# Editing an antibody Fv against a GIY-YIG catalytic domain-containing protein

The target, a GIY-YIG catalytic domain-containing protein from Eubacteriales, was represented by this sequence: MKDKKSKKALRAQYEERTITGGVYVIRNTQSGQILLESTTDLTGSRNRFDFARKTGAGVNLKLQRDWSHLGGDQFEFEVLETLDKSETQTGEAFAEDLEVLEEFWQEKLKDAYFY

The starting antibody Fv was: VH: EVQLQQSGPELVQPGASVKISCKTSGYNFEFFTMHWVKQSHGKSLEWIGGIWPLLGKTSYKQSFKDKATLTVDKSSSTAYMELNSLTSEDSAVYYCATGGYQYWGQGTLVTVSA VL: DILLTQSPAILSVSPGERVSFSCRASQSVRSGLHWFQQRINGSPRLLIEYASDLLSGIPSRFSGSGSGTDFTLTINSVESEDIADYYCQQASGNPLTFGSGTKLEIK

Predicted starting complex, target first:
């Protein structure tokens, strides 16, 4: 049954199938101003940010003014907390959990300098 | 009402280390990047690095990565910069600045004796 | 690193004169350029951010212009309190860099 795979290989295969959402910020490194968001697909959201940094295309509307001044190199994608979807959880329930997690972080950071 | 109060001047021997403090008040310390800047006598300003206190995330100019270490103490709203392995080239005034460079400390003179 | 070249190194003018400071970047910094004043024995003081945005509390005789690679700080009627060194700083590229400065002297 478990004849040739190492623990490391099995762990990597499991992690590839895991759906990970989270709460993140995009931070203006000059001012400290942040855009706080949640996502059911953290990898997808990071990839969209990386694309905007590389190309200048698809910049979030709230960031566009400062991005035009500074360029993408002065913005950082910072994960605050991750949440793995459970195997028995519906996609809708997962999204609701992330909304709750976002509300927790909004309260924790209520005095932050938001976009 | 925003204040950045730096620790006093340092006279140190070559090879020593120094830790400069920047105690803050009058704004939300955790949410603004703290920048550190070097000014050698009669010379321009040089950016050393910055730290975002909320997550302790740092960035450094490459030439300072092995020279400077930035930390914060959130409970006292204080930022720190440690300079190691001091040489005469490290003799300068060092500033902390925050609020997008709107607020500056008074500067800390570091003198490395020959 | 993005080099900022300030010229001239020294400006010597009479009170009431208009003066302009030049800052040129080795590559585009968009409008991510800031201007600072530093009086003798003082800390840098931010005058203008993002090339042209005057900070609250800075006298209206100061103004800034430019984008890309060529930037200008102007004092439209110099006062004796303006004796200082003036620096530009770019915040578009990493690492952040400062110009070499221009010293303003009042005759």
């Amino acid at each position: 049954m478990k004849d040739k795979k190492s623990k490391k290989a099995l762990r990597a295969q499991y992690e590839e199938r895991t759906i990970t959402g989270g709460v993140y910020v995009i931070r203006n490194t000059q001012s400290g101003q942040i855009l706080l968001e949640s996502t059911t697909d953290l990898t997808g959201s990071r990839n969209r940010f990386d694309f905007a940094r590389k190309t200048g295309a698809g910049v979030n509307l709230k960031l566009q003014r400062d991005w035009s001044h500074l360029g993408g190199d002065q913005f950082e994608f910072e994960v605050l907390e991750t949440l793995d979807k459970s195997e028995t959880q519906t996609g809708e329930a997962f999204a609701e959990d992330l909304e709750v997690l976002e509300e927790f972080w909004q309260e924790k950071l209520k005095d932050a300098y938001f976009y | 009402e925003v204040q950045l109060q730096q620790s006093g001047p340092e006279l140190v021997q070559p090879g020593a280390s120094v830790k400069i403090s920047c105690k803050t008040s009058g704004y939300n310390f955790e949410f603004f990047t703290m920048h550190w800047v070097k000014q050698s006598h009669g010379k321009s300003l040089e950016w050393i690095g910055g730290i975002w206190p909320l997550l302790g995330k740092t960035s450094y100019k490459q030439s300072f990565k092995d020279k400077a270490t930035l930390t914060v103490d959130k409970s006292s709203s204080t930022a720190y910069m440690e300079l190691n392995s001091l040489t005469s080239e490290d003799s300068a005034v060092y500033y902390c600045a925050t609020g997008g460079y709107q607020y500056w400390g008074q500067g800390t003179l570091v003198t490395v004796s020959a | 690193d993005i080099l900022l070249t300030q010229s001239p190194a020294i400006l010597s003018v009479s009170p009431g004169e208009r003066v302009s400071f030049s800052c040129r970047a080795s590559q585009s910094v968009r409008s991510g350029l800031h201007w600072f004043q530093q009086r003798i024995n003082g800390s840098p003081r931010l005058l203008i951010e993002y090339a042209s945005d005057l900070l609250s509390g800075i006298p209206s005789r100061f103004s800034g212009s430019g984008s890309g690679t060529d930037f200008t700080l102007t004092i439209n009627s110099v006062e004796s309190e303006d004796i200082a060194d003036y620096y530009c700083q770019q915040a578009s590229g990493n690492p952040l860099t400062f110009g070499s400065g221009t010293k303003l002297e009042i005759k």

The site spanned a target strand and loop from Arg27 to Ile34, a helix and loop from Arg65 to Gln74, the strand residue Glu78, and the stretch from Leu109 to Tyr113. VL mainly faced the region around target His69, along with Gln30, while VH covered the rest.

Numbering is sequential along each chain, and binder residues are marked VH or VL. All structures and binding effects were predicted by computation, not measured in a laboratory. Each candidate was made from, and compared with, the best design so far, called the template.

## VL Tyr50 to Gly and VL Leu96 to Phe

In the prediction, VL Tyr50 to Gly with VL Leu96 to Phe appeared to compromise binding severely. The tyrosine had rested against target His69 and Leu70, and the leucine against target Gln30. The candidate could not be placed reliably, so its contacts were unknown, and either edit could have been responsible.

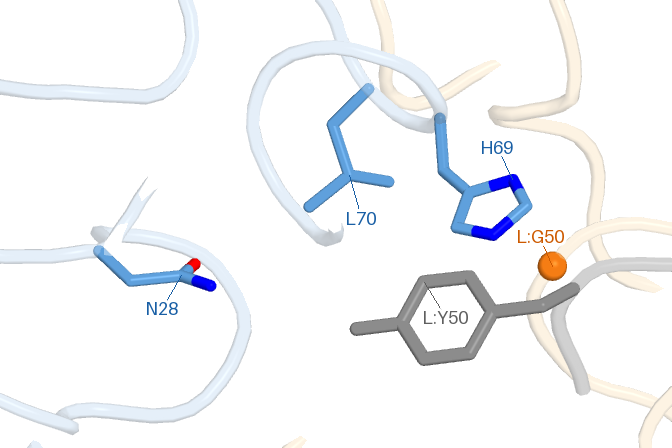
VL Tyr50 to Gly is shown with target Asn28, His69 and Leu70, the old side chain in gray, the new in orange and the target residues in blue. Only one of the repeated predictions is pictured each time, with dashes for its possible hydrogen bonds; a bond that most other predictions lack is treated as absent in the text.

## VH Asn28 to Tyr

For the VH Asn28 to Tyr candidate, the modelled interface bound about as before. The asparagine had only grazed target Asp111, whereas the tyrosine lay against it. The added contact brought no evident benefit, and the template was kept.

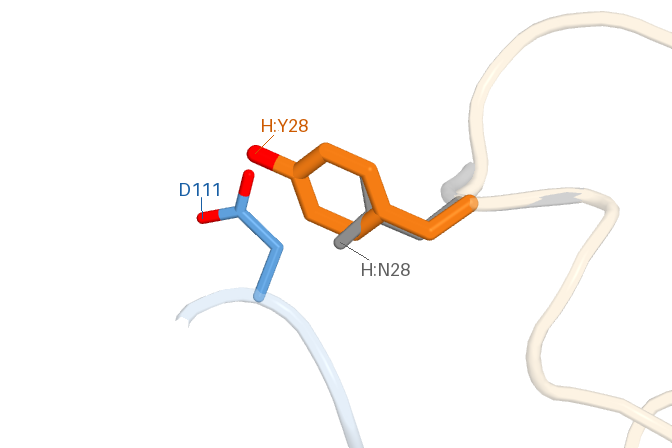
VH Asn28 to Tyr is shown with target Asp111.

## VL Ala91 to Leu

Given VL Ala91 to Leu, the model expected improved binding. The leucine kept the contact with target Gln30 and added a hydrogen bond from its backbone to target Gln74, so the larger nonpolar side chain may have seated CDR-L3 better.

Elsewhere, VH Phe31 reached target Tyr113 and VH Leu54 reached target Ala112, although VH Glu30 approached the like-charged target Asp111 and VL Ser31 lost its backbone bond with target His69. This candidate became the template.

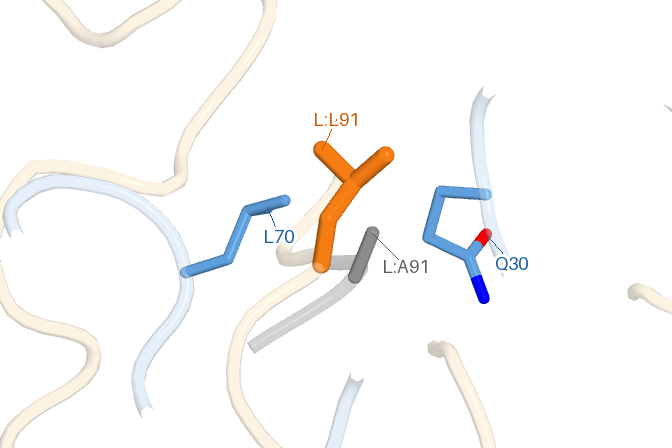
VL Ala91 to Leu is shown with target Gln30 and Leu70.

## VL Gly32 to Glu

After VL Gly32 to Glu, the Fv was predicted to bind far more loosely. The glycine had formed a backbone-to-backbone hydrogen bond with target His69, and no dependable binding arrangement emerged with glutamate. Such a close approach of the main chains probably left little room for a long, charged side chain.

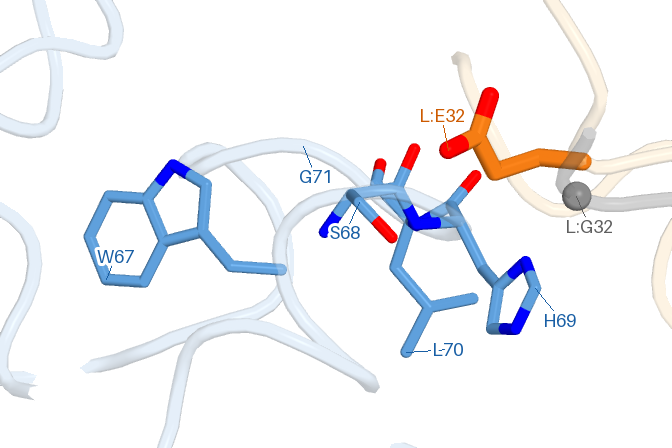
VL Gly32 to Glu is laid onto the earlier design's pose, beside target Trp67 through Gly71.

## VL Arg30 to Glu

By the model's reckoning, VL Arg30 to Glu gave a much weaker binder than the template. The arginine had lain across target His69 and Gly71, while the shorter, acidic glutamate only brushed target Trp67, Ser68 and His69. VL Ser31 gained packing against target His69, but the recently added VH contacts disappeared. Poorer coverage of the helix end plausibly contributed.

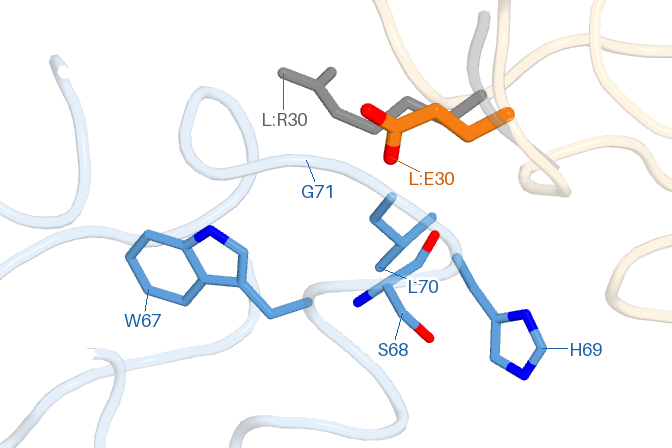
VL Arg30 to Glu is shown with target Trp67 through Gly71.

## VL Leu91 to Gly and VL Leu96 to Phe

For VL Leu91 to Gly with VL Leu96 to Phe, computed binding showed a large loss relative to the template. The glycine gave up the packing against target Gln30 and the bond to Gln74, and the phenylalanine leaned on target Gln74 instead of Gln30. VH Thr33 also lost its bond to target Thr29. New VH contacts, including VH Tyr101 against target Gln30, did not compensate. The effects of the two edits could not be separated.

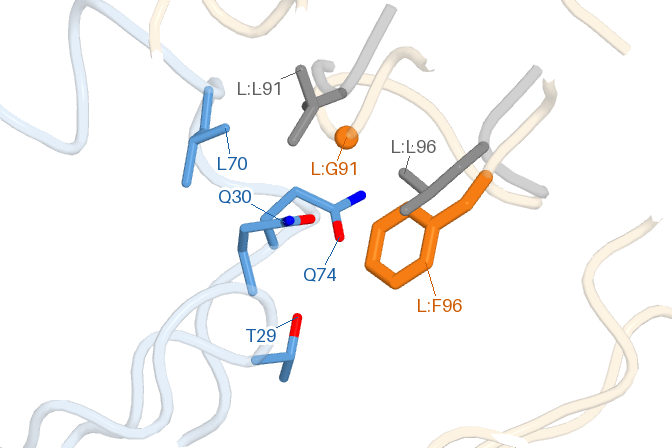
VL Leu91 to Gly and VL Leu96 to Phe are shown with target Thr29, Gln30, Leu70 and Gln74.

## VH Thr33 to Ser and VL Ser92 to Gln

As modelled, VH Thr33 to Ser with VL Ser92 to Gln appeared to weaken binding. The threonine had bonded to the backbone of target Thr29, Ser31 and Gly32, but its replacement held only Thr29. VL Gln92 rested on target Leu70 without the former hydrogen bonds to Leu70 and Gln74. Although VH Gly100 gained a backbone bond with target Gln30, the thinner polar network at either edited site could explain the loss.

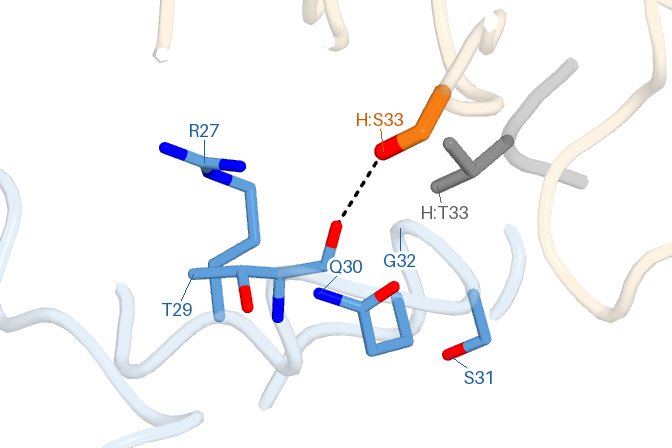
VH Thr33 to Ser is shown with target Arg27 and Thr29 through Gly32.

## VL Leu91 to Met

For the VL Leu91 to Met candidate, the predicted interface bound worse. Methionine touched both target Gln30 and Leu70, and VL Asn94 gained a bond to the backbone of target Asp73. However, the bond from VL position 91 to target Gln74 was lost, along with some VH packing. Branched leucine may have supported the loop better than flexible methionine.

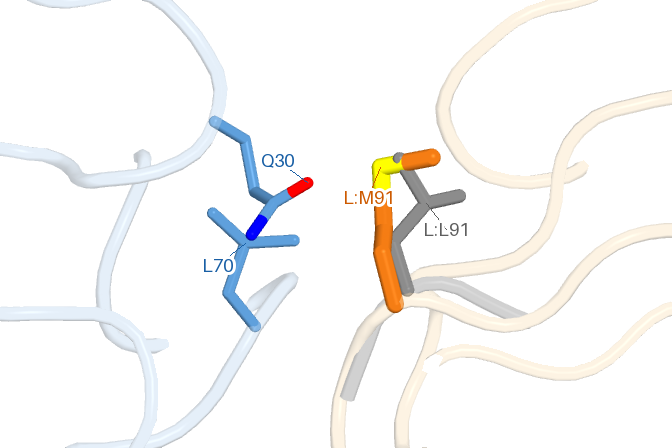
VL Leu91 to Met is shown with target Gln30 and Leu70.

## VL Val29 to Pro and VL Leu96 to Val

Given VL Val29 to Pro and VL Leu96 to Val, the model expected stronger binding. Their own contacts did not explain this: the proline skimmed target His69 as its predecessor had, and VL Val96 made less contact with target Gln30.

The benefit may have come through loop shape, since VL Ser31 regained its backbone bond with target His69 and settled against it, while VL Leu91 reached target Leu70. Neither edit could be credited alone, and both entered the template.

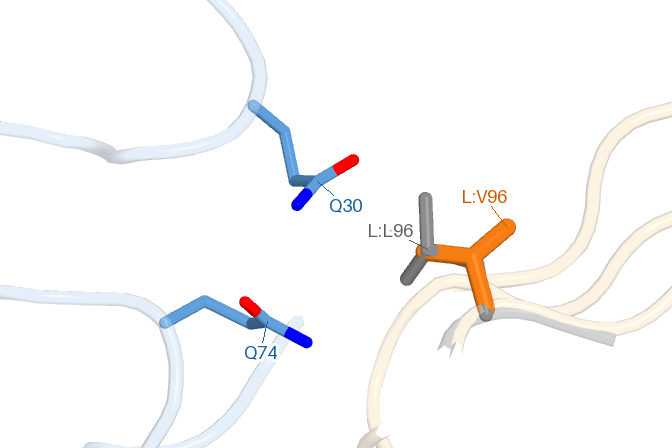
VL Leu96 to Val is shown with target Gln30 and Gln74.

## VH Phe31 to Ile and VH His35 to Gln

After VH Phe31 to Ile and VH His35 to Gln, binding was predicted to be looser. The isoleucine kept target Ala112 but released Asp111. The histidine had pressed against target Gln30 and bonded to its backbone, whereas the glutamine bonded to the backbone of target Thr29. VH Thr33 also lost its bonds to target Ser31 and Gly32. These losses apparently outweighed new packing by VH Asn28 and VH Trp52.

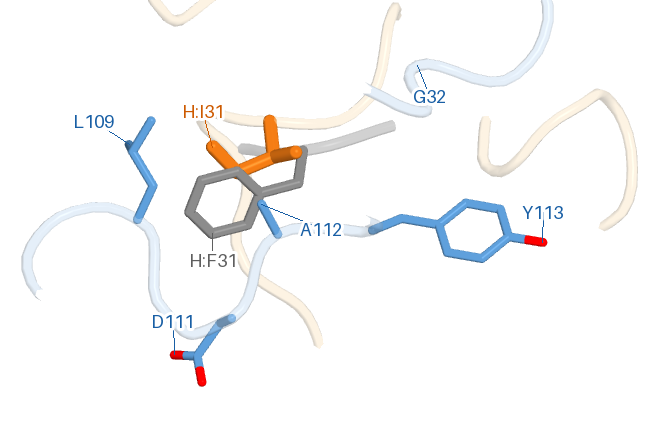
VH Phe31 to Ile is shown with target Leu109, Asp111, Ala112 and Tyr113.

## VL Arg30 to Gly

The model rated the VL Arg30 to Gly candidate a weaker binder than the template. Arginine had covered target His69, Leu70 and Gly71, and glycine made no lasting contact. VL Ser31 lost its backbone bond and packing with target His69, and VL Ser92 its bond to target Leu70. As with the glutamate edit, the arginine's reach seemed to matter, here perhaps also by steadying its neighbours.

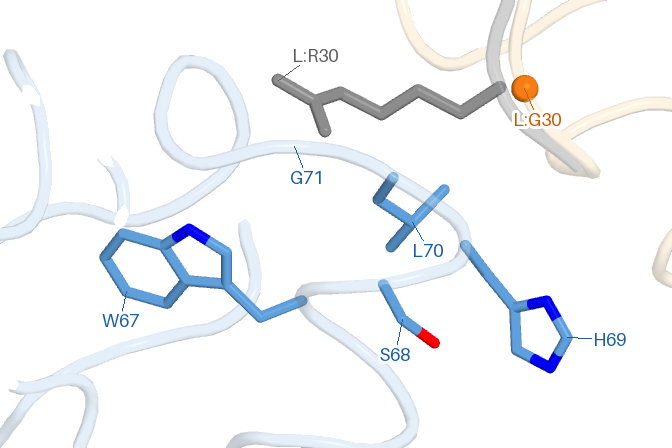
VL Arg30 to Gly is shown with target Trp67 through Gly71.

## VH Asn28 to Ser and VL Leu91 to Arg

For VH Asn28 to Ser with VL Leu91 to Arg, the computed result was a large loss of binding. The serine lacked the bond that asparagine made to the backbone of target Asp111 in this template. The arginine kept the backbone bond to target Gln74 but no longer lay against Gln30 or Leu70, and VL Ser31 loosened its hold on target His69. Replacing nonpolar packing with a charge seemed the likelier cause, although neither edit was tested alone.

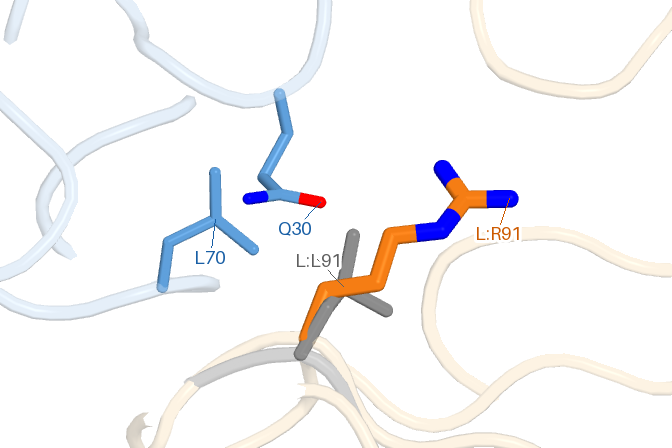
VL Leu91 to Arg is shown with target Gln30 and Leu70.

## VL Tyr50 to Arg

In the calculation, VL Tyr50 to Arg appeared to compromise binding. The aromatic ring had covered target His69 and Leu70. Arginine retained only His69 and brought its positive charge near target Arg65, while VL Ser31 lost its packing against target His69. Both repulsion and reduced nonpolar contact probably played a part.

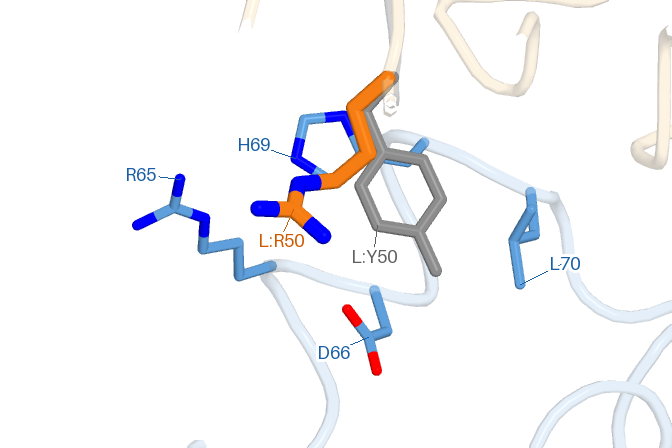
VL Tyr50 to Arg is shown with target Arg65, Asp66, His69 and Leu70.

## VH Asn28 to Leu

For the VH Asn28 to Leu candidate, the modelled interface bound much like the template's. A hydrogen bond to the backbone of target Asp111 gave way to packing against the same residue. Together with the tyrosine result, this suggested a tolerant position. The edit was not carried forward.

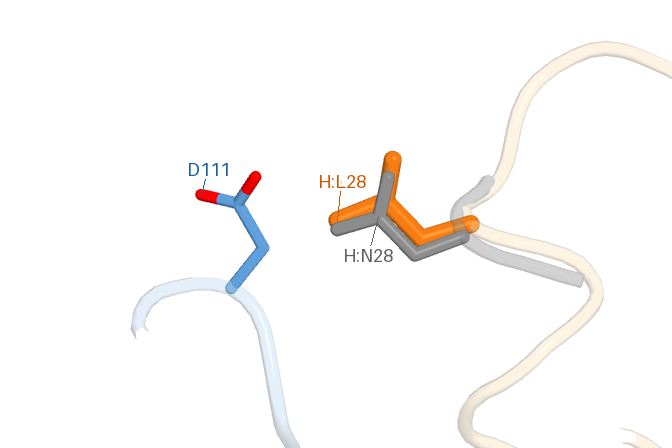
VH Asn28 to Leu is shown with target Asp111.

## VH Lys57 to Arg and VL Asp53 to Ser

Given VH Lys57 to Arg and VL Asp53 to Ser, the model expected essentially unaltered binding. Arginine preserved the lysine's packing and salt bridge with target Glu78, whereas serine abandoned the salt bridge with target Arg65. The latter bridge may have contributed little, unless the two edits offset each other. The template stayed unchanged.

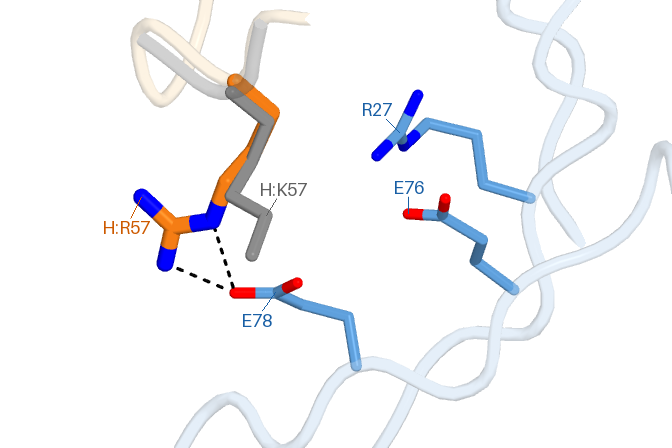
VH Lys57 to Arg is shown with target Arg27, Glu76 and Glu78.

## VH Phe32 to Glu

After VH Phe32 to Glu, the Fv was predicted to bind about as before. Glutamate still lay against target Tyr113 and added a hydrogen bond to it, which may have balanced the loss of the aromatic ring. The edit was not adopted.

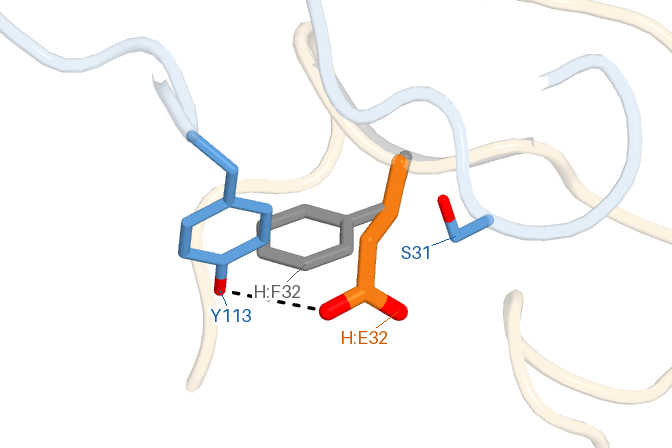
VH Phe32 to Glu is shown with target Ser31 and Tyr113.

## VH Trp52 to Lys and VL Asn94 to Gln

By the model's reckoning, VH Trp52 to Lys with VL Asn94 to Gln gave a far weaker binder. The tryptophan had rested on target Arg27 and Ile34, and the asparagine had bonded to target Gln74. A lysine near target Arg27 might be repelled, and a longer amide might miss its partner, but no trustworthy complex was obtained to support either explanation.

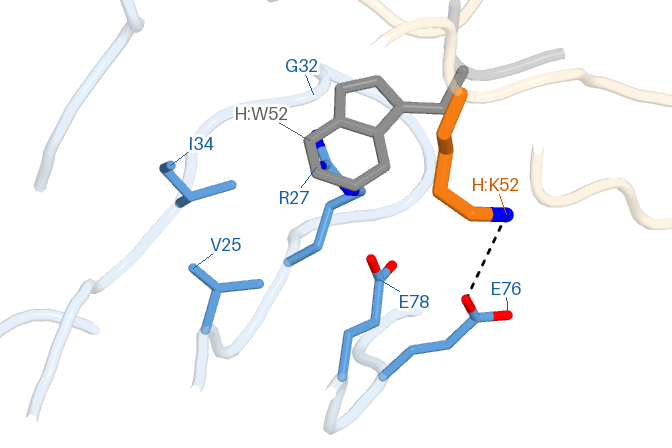
VH Trp52 to Lys is shown with target Val25, Arg27, Ile34 and Glu78.

## VH Trp52 to Phe

For VH Trp52 to Phe, computed binding showed a gain over the template. The smaller ring stayed against target Arg27 and exchanged contact with target Ile34 for Gly32, while VH Leu55 reached target Glu78. A compact aromatic side chain may have let CDR-H2 fit more closely against the strands. The edit was retained.

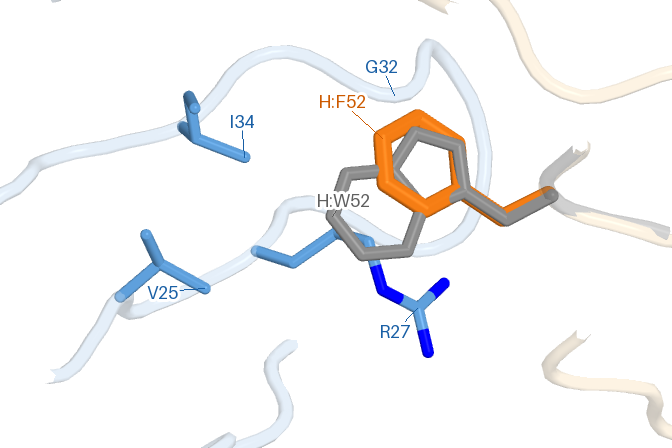
VH Trp52 to Phe is shown with target Val25, Arg27, Gly32 and Ile34.

## The resulting design and the target's preferences

The best design combined VH Trp52 to Phe, VL Val29 to Pro, VL Ala91 to Leu and VL Leu96 to Val. It was predicted to bind far better than the starting Fv, with a confidently modelled interface.

Its sequence was: VH: EVQLQQSGPELVQPGASVKISCKTSGYNFEFFTMHWVKQSHGKSLEWIGGIFPLLGKTSYKQSFKDKATLTVDKSSSTAYMELNSLTSEDSAVYYCATGGYQYWGQGTLVTVSA VL: DILLTQSPAILSVSPGERVSFSCRASQSPRSGLHWFQQRINGSPRLLIEYASDLLSGIPSRFSGSGSGTDFTLTINSVESEDIADYYCQQLSGNPVTFGSGTKLEIK

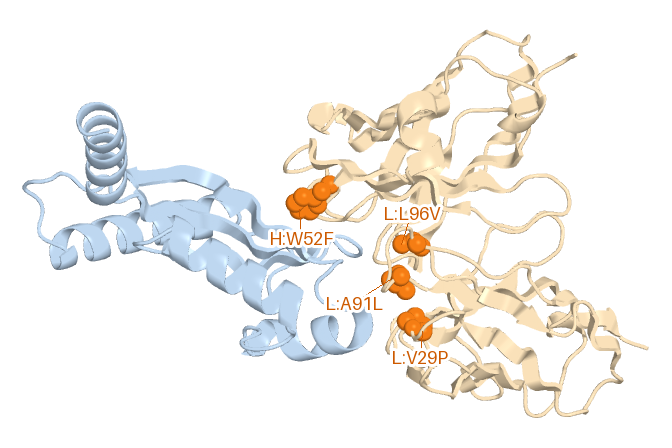
The whole final complex is shown with the target in pale blue, the binder in pale orange and the side chains that differ from the start as orange spheres.

Around target His69 and Leu70, the predictions favored a long arginine at VL 30, glycine at VL 32 for close backbone approach, and aromatic tyrosine at VL 50. Beside target Gln30 they favored branched, nonpolar leucine at VL 91, with VL Pro29 and VL Val96 helping as a pair. Against target Arg27, phenylalanine was preferred to tryptophan at VH 52. Paired edits suggested, less directly, keeping the hydrogen bonds of VH Thr33, VH His35, VL Ser92 and VL Asn94 to the target loops.

VH 28 and VH 32 tolerated the single edits tried. The predictions disfavored glutamate or glycine at VL 30, glutamate at VL 32, methionine at VL 91, and a positive charge at VL 50 beside target Arg65. Glycine or arginine at VL 91, phenylalanine at VL 96 and lysine at VH 52 also warranted caution, although each was seen only alongside another edit.